# Nanobody variants against a phosphotransferase enzyme IIA component

The target was the oligo-beta-mannoside-specific phosphotransferase enzyme IIA component from Bacillota.

Target sequence: MAEMTEQEEMQVFELITAAGGAKSTFMEALYKAKEGKYDEAEKLFKEADGYFIQGHHAHAAMIEAEGQGVETTVRLVLAHAEDQLMSAELTKTMVEEMIALYKRIDALEEALEQKKQ

Starting nanobody, numbered sequentially rather than by an antibody scheme: QWQLVESGGGLVQAGGSLRLSCTASGFTGEFWAWGWYRQTAGNEREWVAFIGTRDFTFYADSVKGRFTISRDNAKNTVYLQMNSLKPEDTAVYYCAAVDKEYSKGSWGQGTPVTVSS

All structures and outcomes here were computed, and none was tested experimentally.

## The CDRs along the target's helices

Tyrosine 102 to aspartate and glycine 105 to serine, made together in CDR3, were predicted to diminish binding. In the starting design, the first template, Tyr102 rested against the target's Ile16, Val77 and His80, while Gly105 grazed its Ile16, Thr17, Gly20 and Gly21. The variant could not be placed reliably. A charge beside a nonpolar patch or crowding at position 105 may have been responsible, and neither mutation was kept.

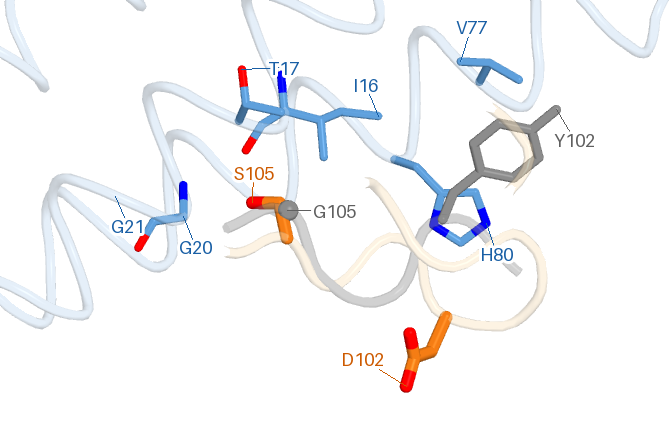
Tyrosine 102 to aspartate and glycine 105 to serine on the template's pose, with old side chains gray, new ones orange, and target Ile16, Thr17, Val77 and His80 among those in blue. Here and below, any dashes link polar atoms that lie close in one sampled model; some don't hold up in repeat predictions, and the text doesn't count them.

Glycine 35 to phenylalanine, in CDR1, was expected to hurt badly. The glycine had only brushed the target's Phe13, and the variant gave no dependable pose. There was probably too little room for an aromatic ring, so the template stood.

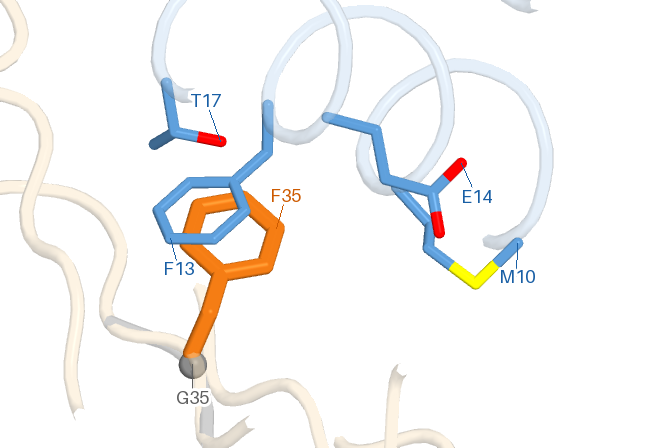
Glycine 35 to phenylalanine on the template's pose, near target Met10, Phe13, Glu14 and Thr17.

Serine 103 to leucine, in CDR3, was predicted to boost binding. Serine had made only glancing contact with the target's Gln84, whereas leucine packed against the target's His80 and hydrogen-bonded to it through its own backbone. The binder's Arg54 also gained a salt bridge to target Glu9. These gains apparently outweighed lost packing of binder Trp32 with target Met4, and of binder Tyr102 with target Ile16 and Val77. This variant became the template.

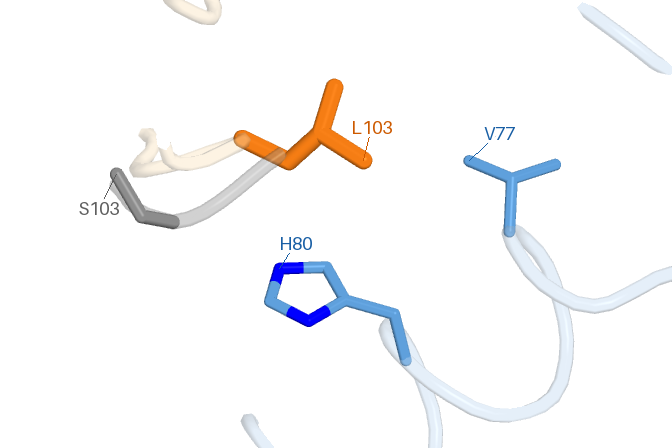
Serine 103 to leucine beside target Val77 and His80.

Pairing glycine 52 to tyrosine in CDR2 with lysine 104 to asparagine in CDR3 was predicted to diminish binding sharply. The original residues had lightly touched the target's Glu9 and Ile16, respectively, and no trustworthy pose emerged for the variant. Tyrosine may have crowded Glu9, but its effect could not be separated from the asparagine's. Both were dropped.

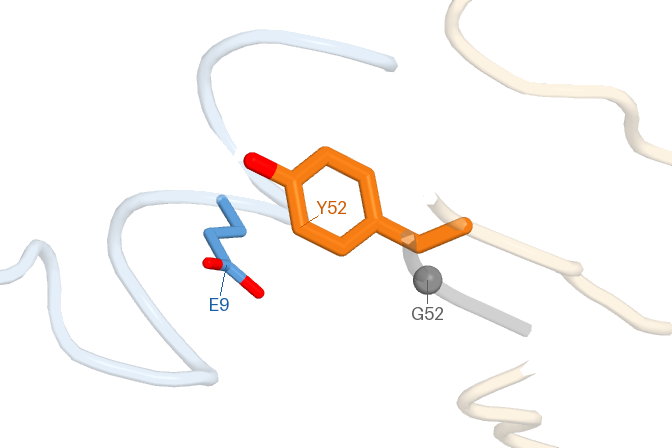
Glycine 52 to tyrosine beside target Glu9.

## The surface around target Glu9, Met10 and Phe13

Valine 98 to threonine, in CDR3, was expected to make little difference. Threonine is close to valine in shape and kept its packing on the target's Phe13 and Ile16. The binder's Trp32, Phe58 and Trp107 picked up contacts with target Met4, Glu6 and Gln54, respectively, without evident benefit. The template retained valine.

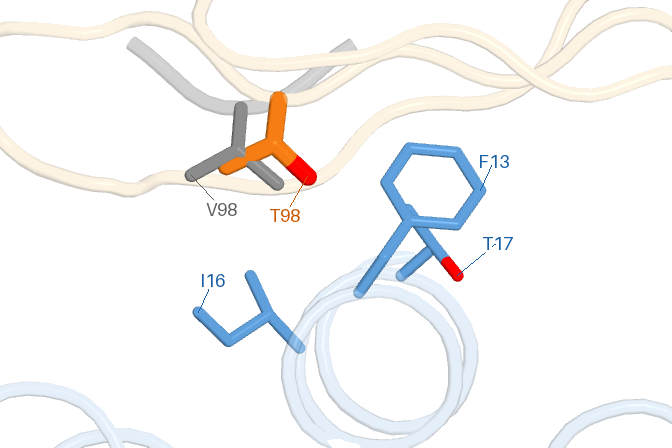
Valine 98 to threonine with target Phe13, Ile16 and Thr17.

Valine 98 to isoleucine was expected to hurt. The larger side chain still met the target's Phe13 and Ile16 and also reached Thr17, but the salt bridge from binder Arg54 to target Glu9 disappeared. The extra carbon may have nudged the binder out of a close fit, and the mutation was set aside.

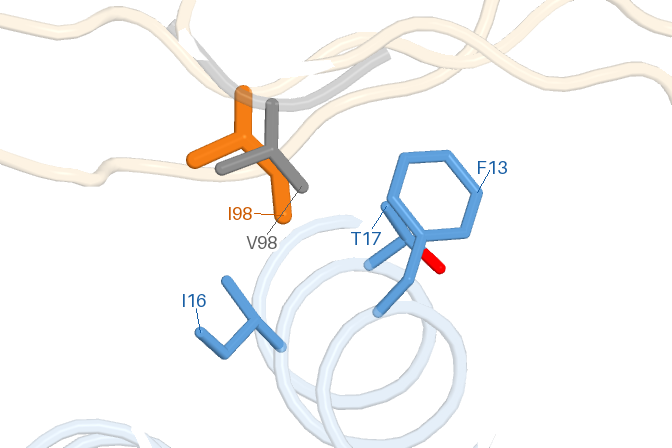
Valine 98 to isoleucine with target Phe13, Ile16 and Thr17.

Tryptophan 34 to glutamine in CDR1, combined with phenylalanine 58 to leucine in CDR2, was expected to help. Position 34 only skimmed the target's Phe13 before and after. Leu58 kept the phenylalanine's contact with target Met10 and added one with Glu6, suggesting that a smaller nonpolar side chain suited this stretch of helix. Neither mutation was tried alone, so the credit belonged to the pair, and both entered the template.

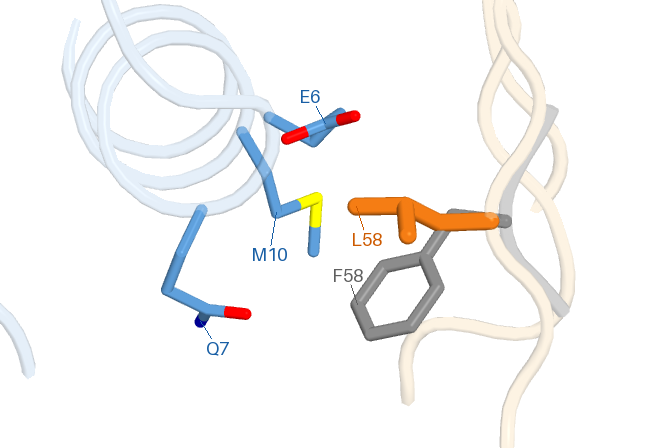
Phenylalanine 58 to leucine near target Glu6, Gln7 and Met10.

Glycine 52 to aspartate was predicted to diminish binding. Where glycine had scarcely met the target's Glu9, aspartate pressed a like charge against it, and the binder's neighboring Thr53 lost its hydrogen bonds and packing with that glutamate. Repulsion was a likely cause, although bulk may also have mattered, as the tyrosine variant had hinted. Glycine stayed.

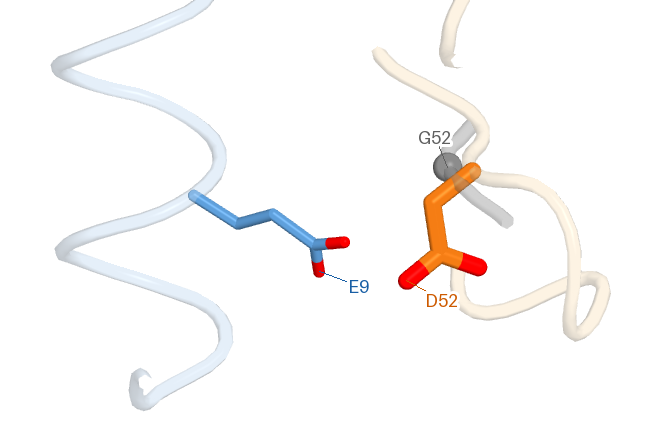
Glycine 52 to aspartate beside target Glu9.

Valine 98 to methionine was expected to hurt severely. The binder shifted, and methionine lay against the target's Phe13 and Glu14 instead of Phe13 and Ile16. Binder Trp32 came off target Phe13, and framework Arg45 lost its hydrogen bond and packing with target Tyr51. Together with threonine and isoleucine, this suggested a space sized for a short, branched side chain. Valine was kept.

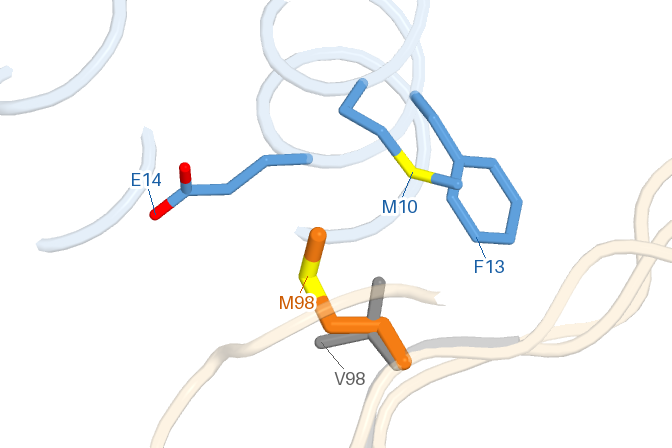
Valine 98 to methionine near target Met10, Phe13 and Glu14, with the template laid onto the variant's pose.

Phenylalanine 50 to methionine, in CDR2, left predicted binding about the same. Methionine covered the same target residues, Glu9, Met10 and Phe13, so the ring appeared dispensable. New contacts elsewhere, including a hydrogen bond from binder Tyr37 to target Thr17, brought no clear advantage, and the template was unchanged.

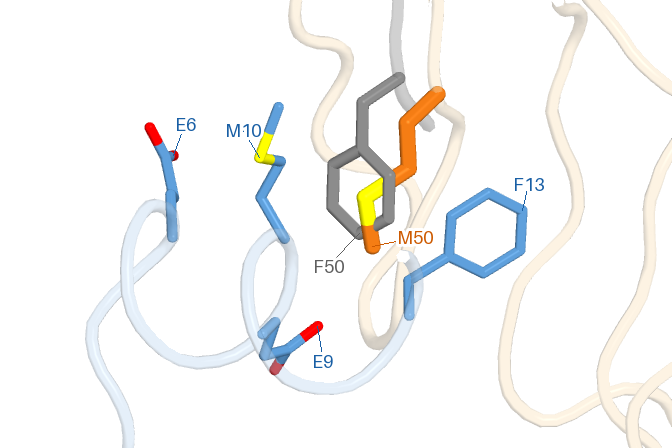
Phenylalanine 50 to methionine among target Glu6, Glu9, Met10 and Phe13.

## CDR3 and CDR1 near target His80, Thr17 and Phe13

Leucine 103 to aspartate was predicted to diminish binding. Leucine's packing and backbone hydrogen bond with the target's His80 gave way to a faint contact, and framework Glu44 lost touch with target Gln54. The backbone of binder Tyr102 bonded to His80 instead, which suggested that leucine's nonpolar packing was the harder thing to replace. Leucine remained.

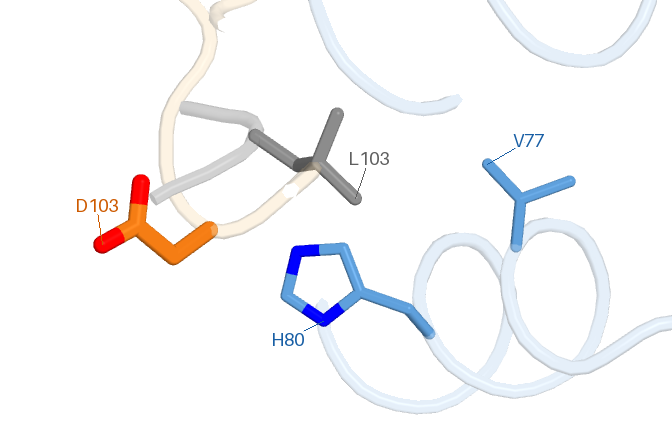
Leucine 103 to aspartate beside target Val77 and His80.

Alanine 96 to isoleucine together with glycine 105 to tyrosine, both in CDR3, was expected to hurt greatly. Ala96 had sat against the target's Phe13 and Thr17, and Gly105 had lain close to the target helix around Gly20 and Gly21. The variant had no reliable pose. Added bulk at either site could have held the surfaces apart, and neither mutation was carried forward.

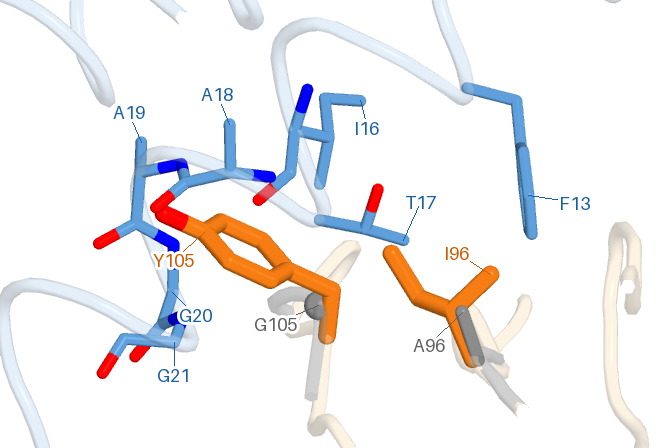
Alanine 96 to isoleucine and glycine 105 to tyrosine on the template's pose, near target Phe13 and Ile16 through Gly21.

Glycine 35 to threonine was predicted to diminish binding. Threonine packed on the target's Phe13, which glycine had hardly reached, but framework Tyr37 lost its contact with that ring, and binder Glu44 parted from target Gln54. The new side chain seemed to displace existing packing, so it was not adopted.

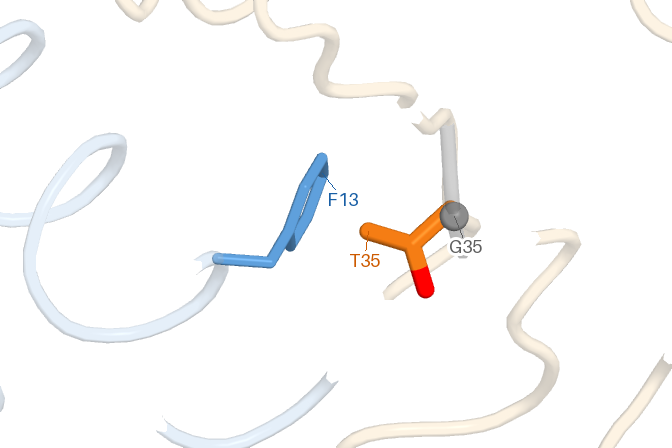
Glycine 35 to threonine beside target Phe13.

## CDR2 and CDR1 along the target's N-terminal stretch

Phenylalanine 56 to arginine, in CDR2, was predicted to boost binding. The phenylalanine had leaned on the target's Glu6 and Glu9 without complementing their charge. Arginine formed salt bridges with both and a hydrogen bond to the backbone of target Met4. The better match to this acidic patch probably explained the gain, which came despite lost packing between binder Glu44 and target Gln54. Arg56 joined the template.

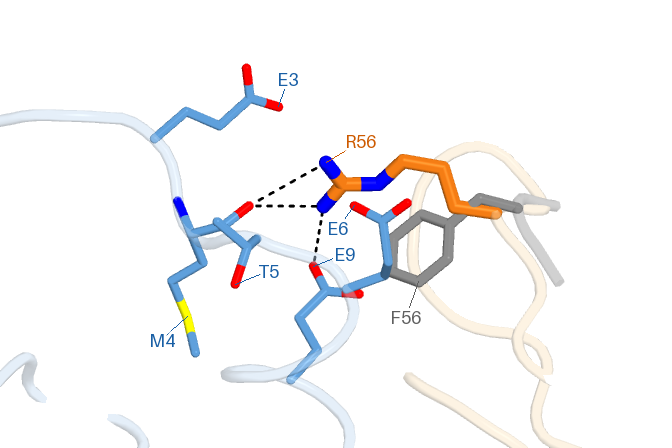
Phenylalanine 56 to arginine near target Glu3, Met4, Thr5, Glu6 and Glu9.

Glycine 35 to leucine was expected to hurt. Glycine's light contact with target Phe13 was exchanged for a light one with Thr17. Although binder Tyr37 gained a hydrogen bond to target Glu14, binder Trp32 lost its packing on target Glu9, Val12 and Val77. Like phenylalanine and threonine, leucine appeared too large for the site, and glycine was retained.

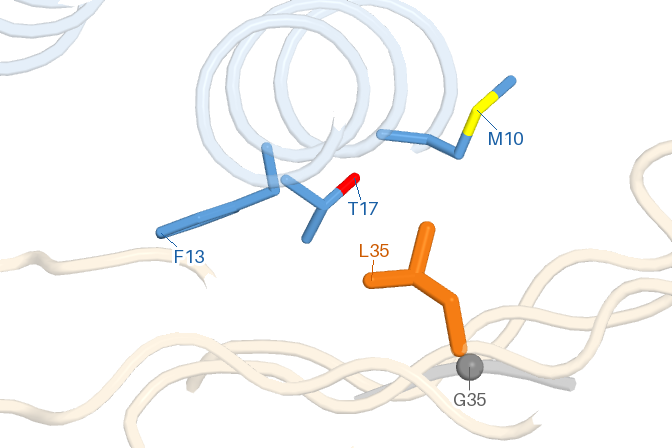
Glycine 35 to leucine near target Met10, Phe13 and Thr17.

With phenylalanine 50 to threonine, predicted binding was essentially unchanged. Threonine touched the target's Phe13 but no longer its Glu9 or Met10, and binder Arg56 lost its salt bridge to target Glu6. The contacts did not explain why these losses cost so little. The template kept phenylalanine.

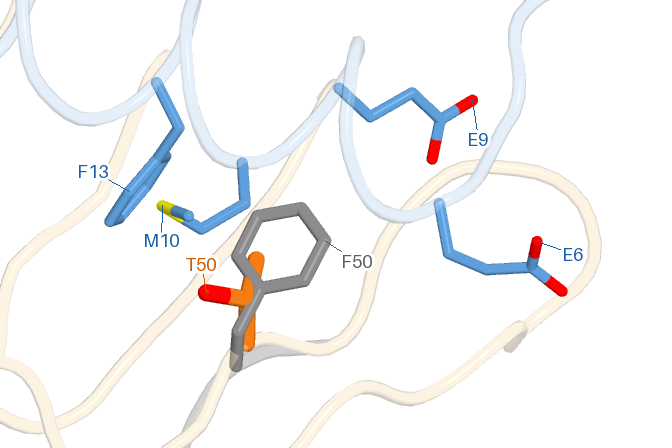
Phenylalanine 50 to threonine among target Glu6, Glu9, Met10 and Phe13.

Phenylalanine 50 to leucine plus leucine 58 to proline was predicted to diminish binding. Leu50 preserved the contacts with target Glu9, Met10 and Phe13, while Pro58 kept target Glu6 but gave up Gln7 and Met10. Elsewhere, the binder's Trp32 and Glu44 gained contacts, but its Arg56 lost the salt bridge to target Glu6 and its Trp107 lost a hydrogen bond to the backbone of target Thr17. Because position 50 had tolerated other changes, proline was the likelier cause, though it was never tested alone. The pair was discarded.

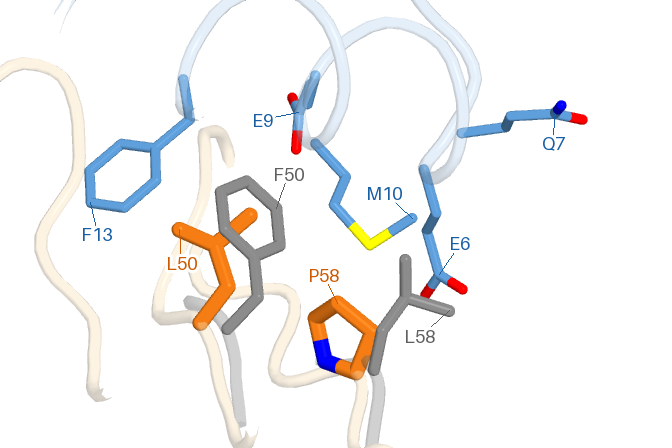
Phenylalanine 50 to leucine and leucine 58 to proline near target Glu6, Gln7, Glu9, Met10 and Phe13.

Arginine 54 to tyrosine, in CDR2, was expected neither to help nor to hurt. A hydrogen bond to the target's Glu3 replaced the salt bridge, suggesting that a neutral polar partner was enough for this loop residue. Arginine stayed in the template.

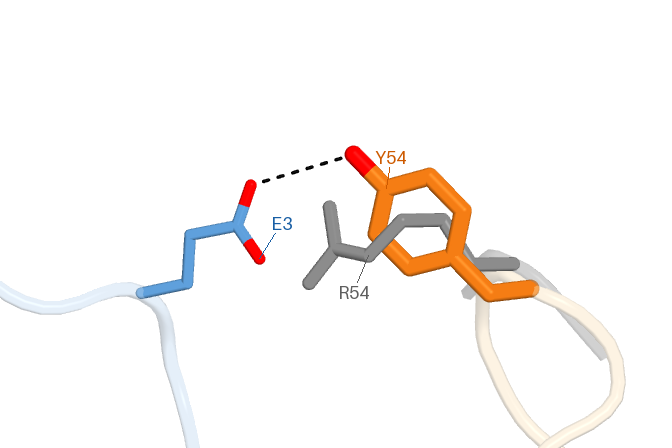
Arginine 54 to tyrosine beside target Glu3.

## The whole interface

The best design carried tryptophan 34 to glutamine, phenylalanine 56 to arginine, phenylalanine 58 to leucine and serine 103 to leucine. Together they were predicted to boost binding greatly over the start, and the interface was modelled with confidence.

Final nanobody: QWQLVESGGGLVQAGGSLRLSCTASGFTGEFWAQGWYRQTAGNEREWVAFIGTRDRTLYADSVKGRFTISRDNAKNTVYLQMNSLKPEDTAVYYCAAVDKEYLKGSWGQGTPVTVSS

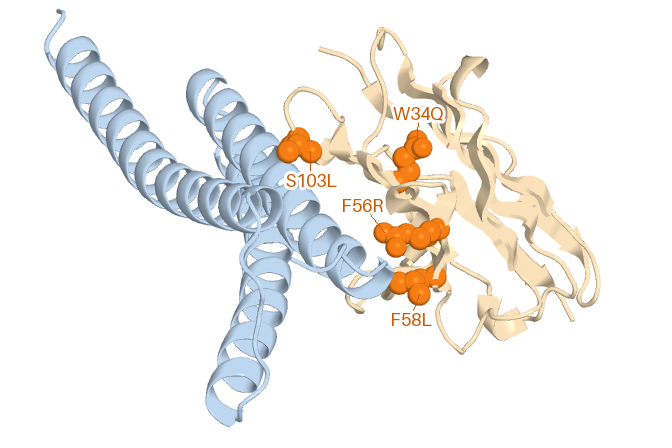
The final complex, with the target pale blue, the binder pale orange and the side chains that differ from the start as orange spheres.

The predictions favored a close, largely nonpolar fit around the target's Phe13, supplied by the binder's Trp32, Ala33, Tyr37, Phe50, Ala96 and Val98. Framework residues extended it, with Trp47 on target Met10 and both Arg45 and Trp107 on target Tyr51. Binder position 98 suited a short, branched side chain, whereas position 50 accepted phenylalanine, methionine or threonine. Leucine was favored at binder position 103, against target His80, and at 58, against target Met10, the latter judged only alongside binder Gln34.

At the target's acidic N-terminal end, the predictions favored positive or hydrogen-bonding partners on the binder: arginine at 56 for target Glu6 and Glu9, threonine at 53 for target Glu9, and arginine or tyrosine at 54 for target Glu3.

They disfavored aspartate at binder positions 52 and 103, side chains larger than valine at 98, and every replacement tried for Gly35. Tyrosine at 52, proline at 58, isoleucine at 96, aspartate at 102, asparagine at 104 and larger residues at 105 were suspect only as members of pairs. Overall, the predictions favored keeping the binder's small central residues small while matching charge and nonpolar surface around them.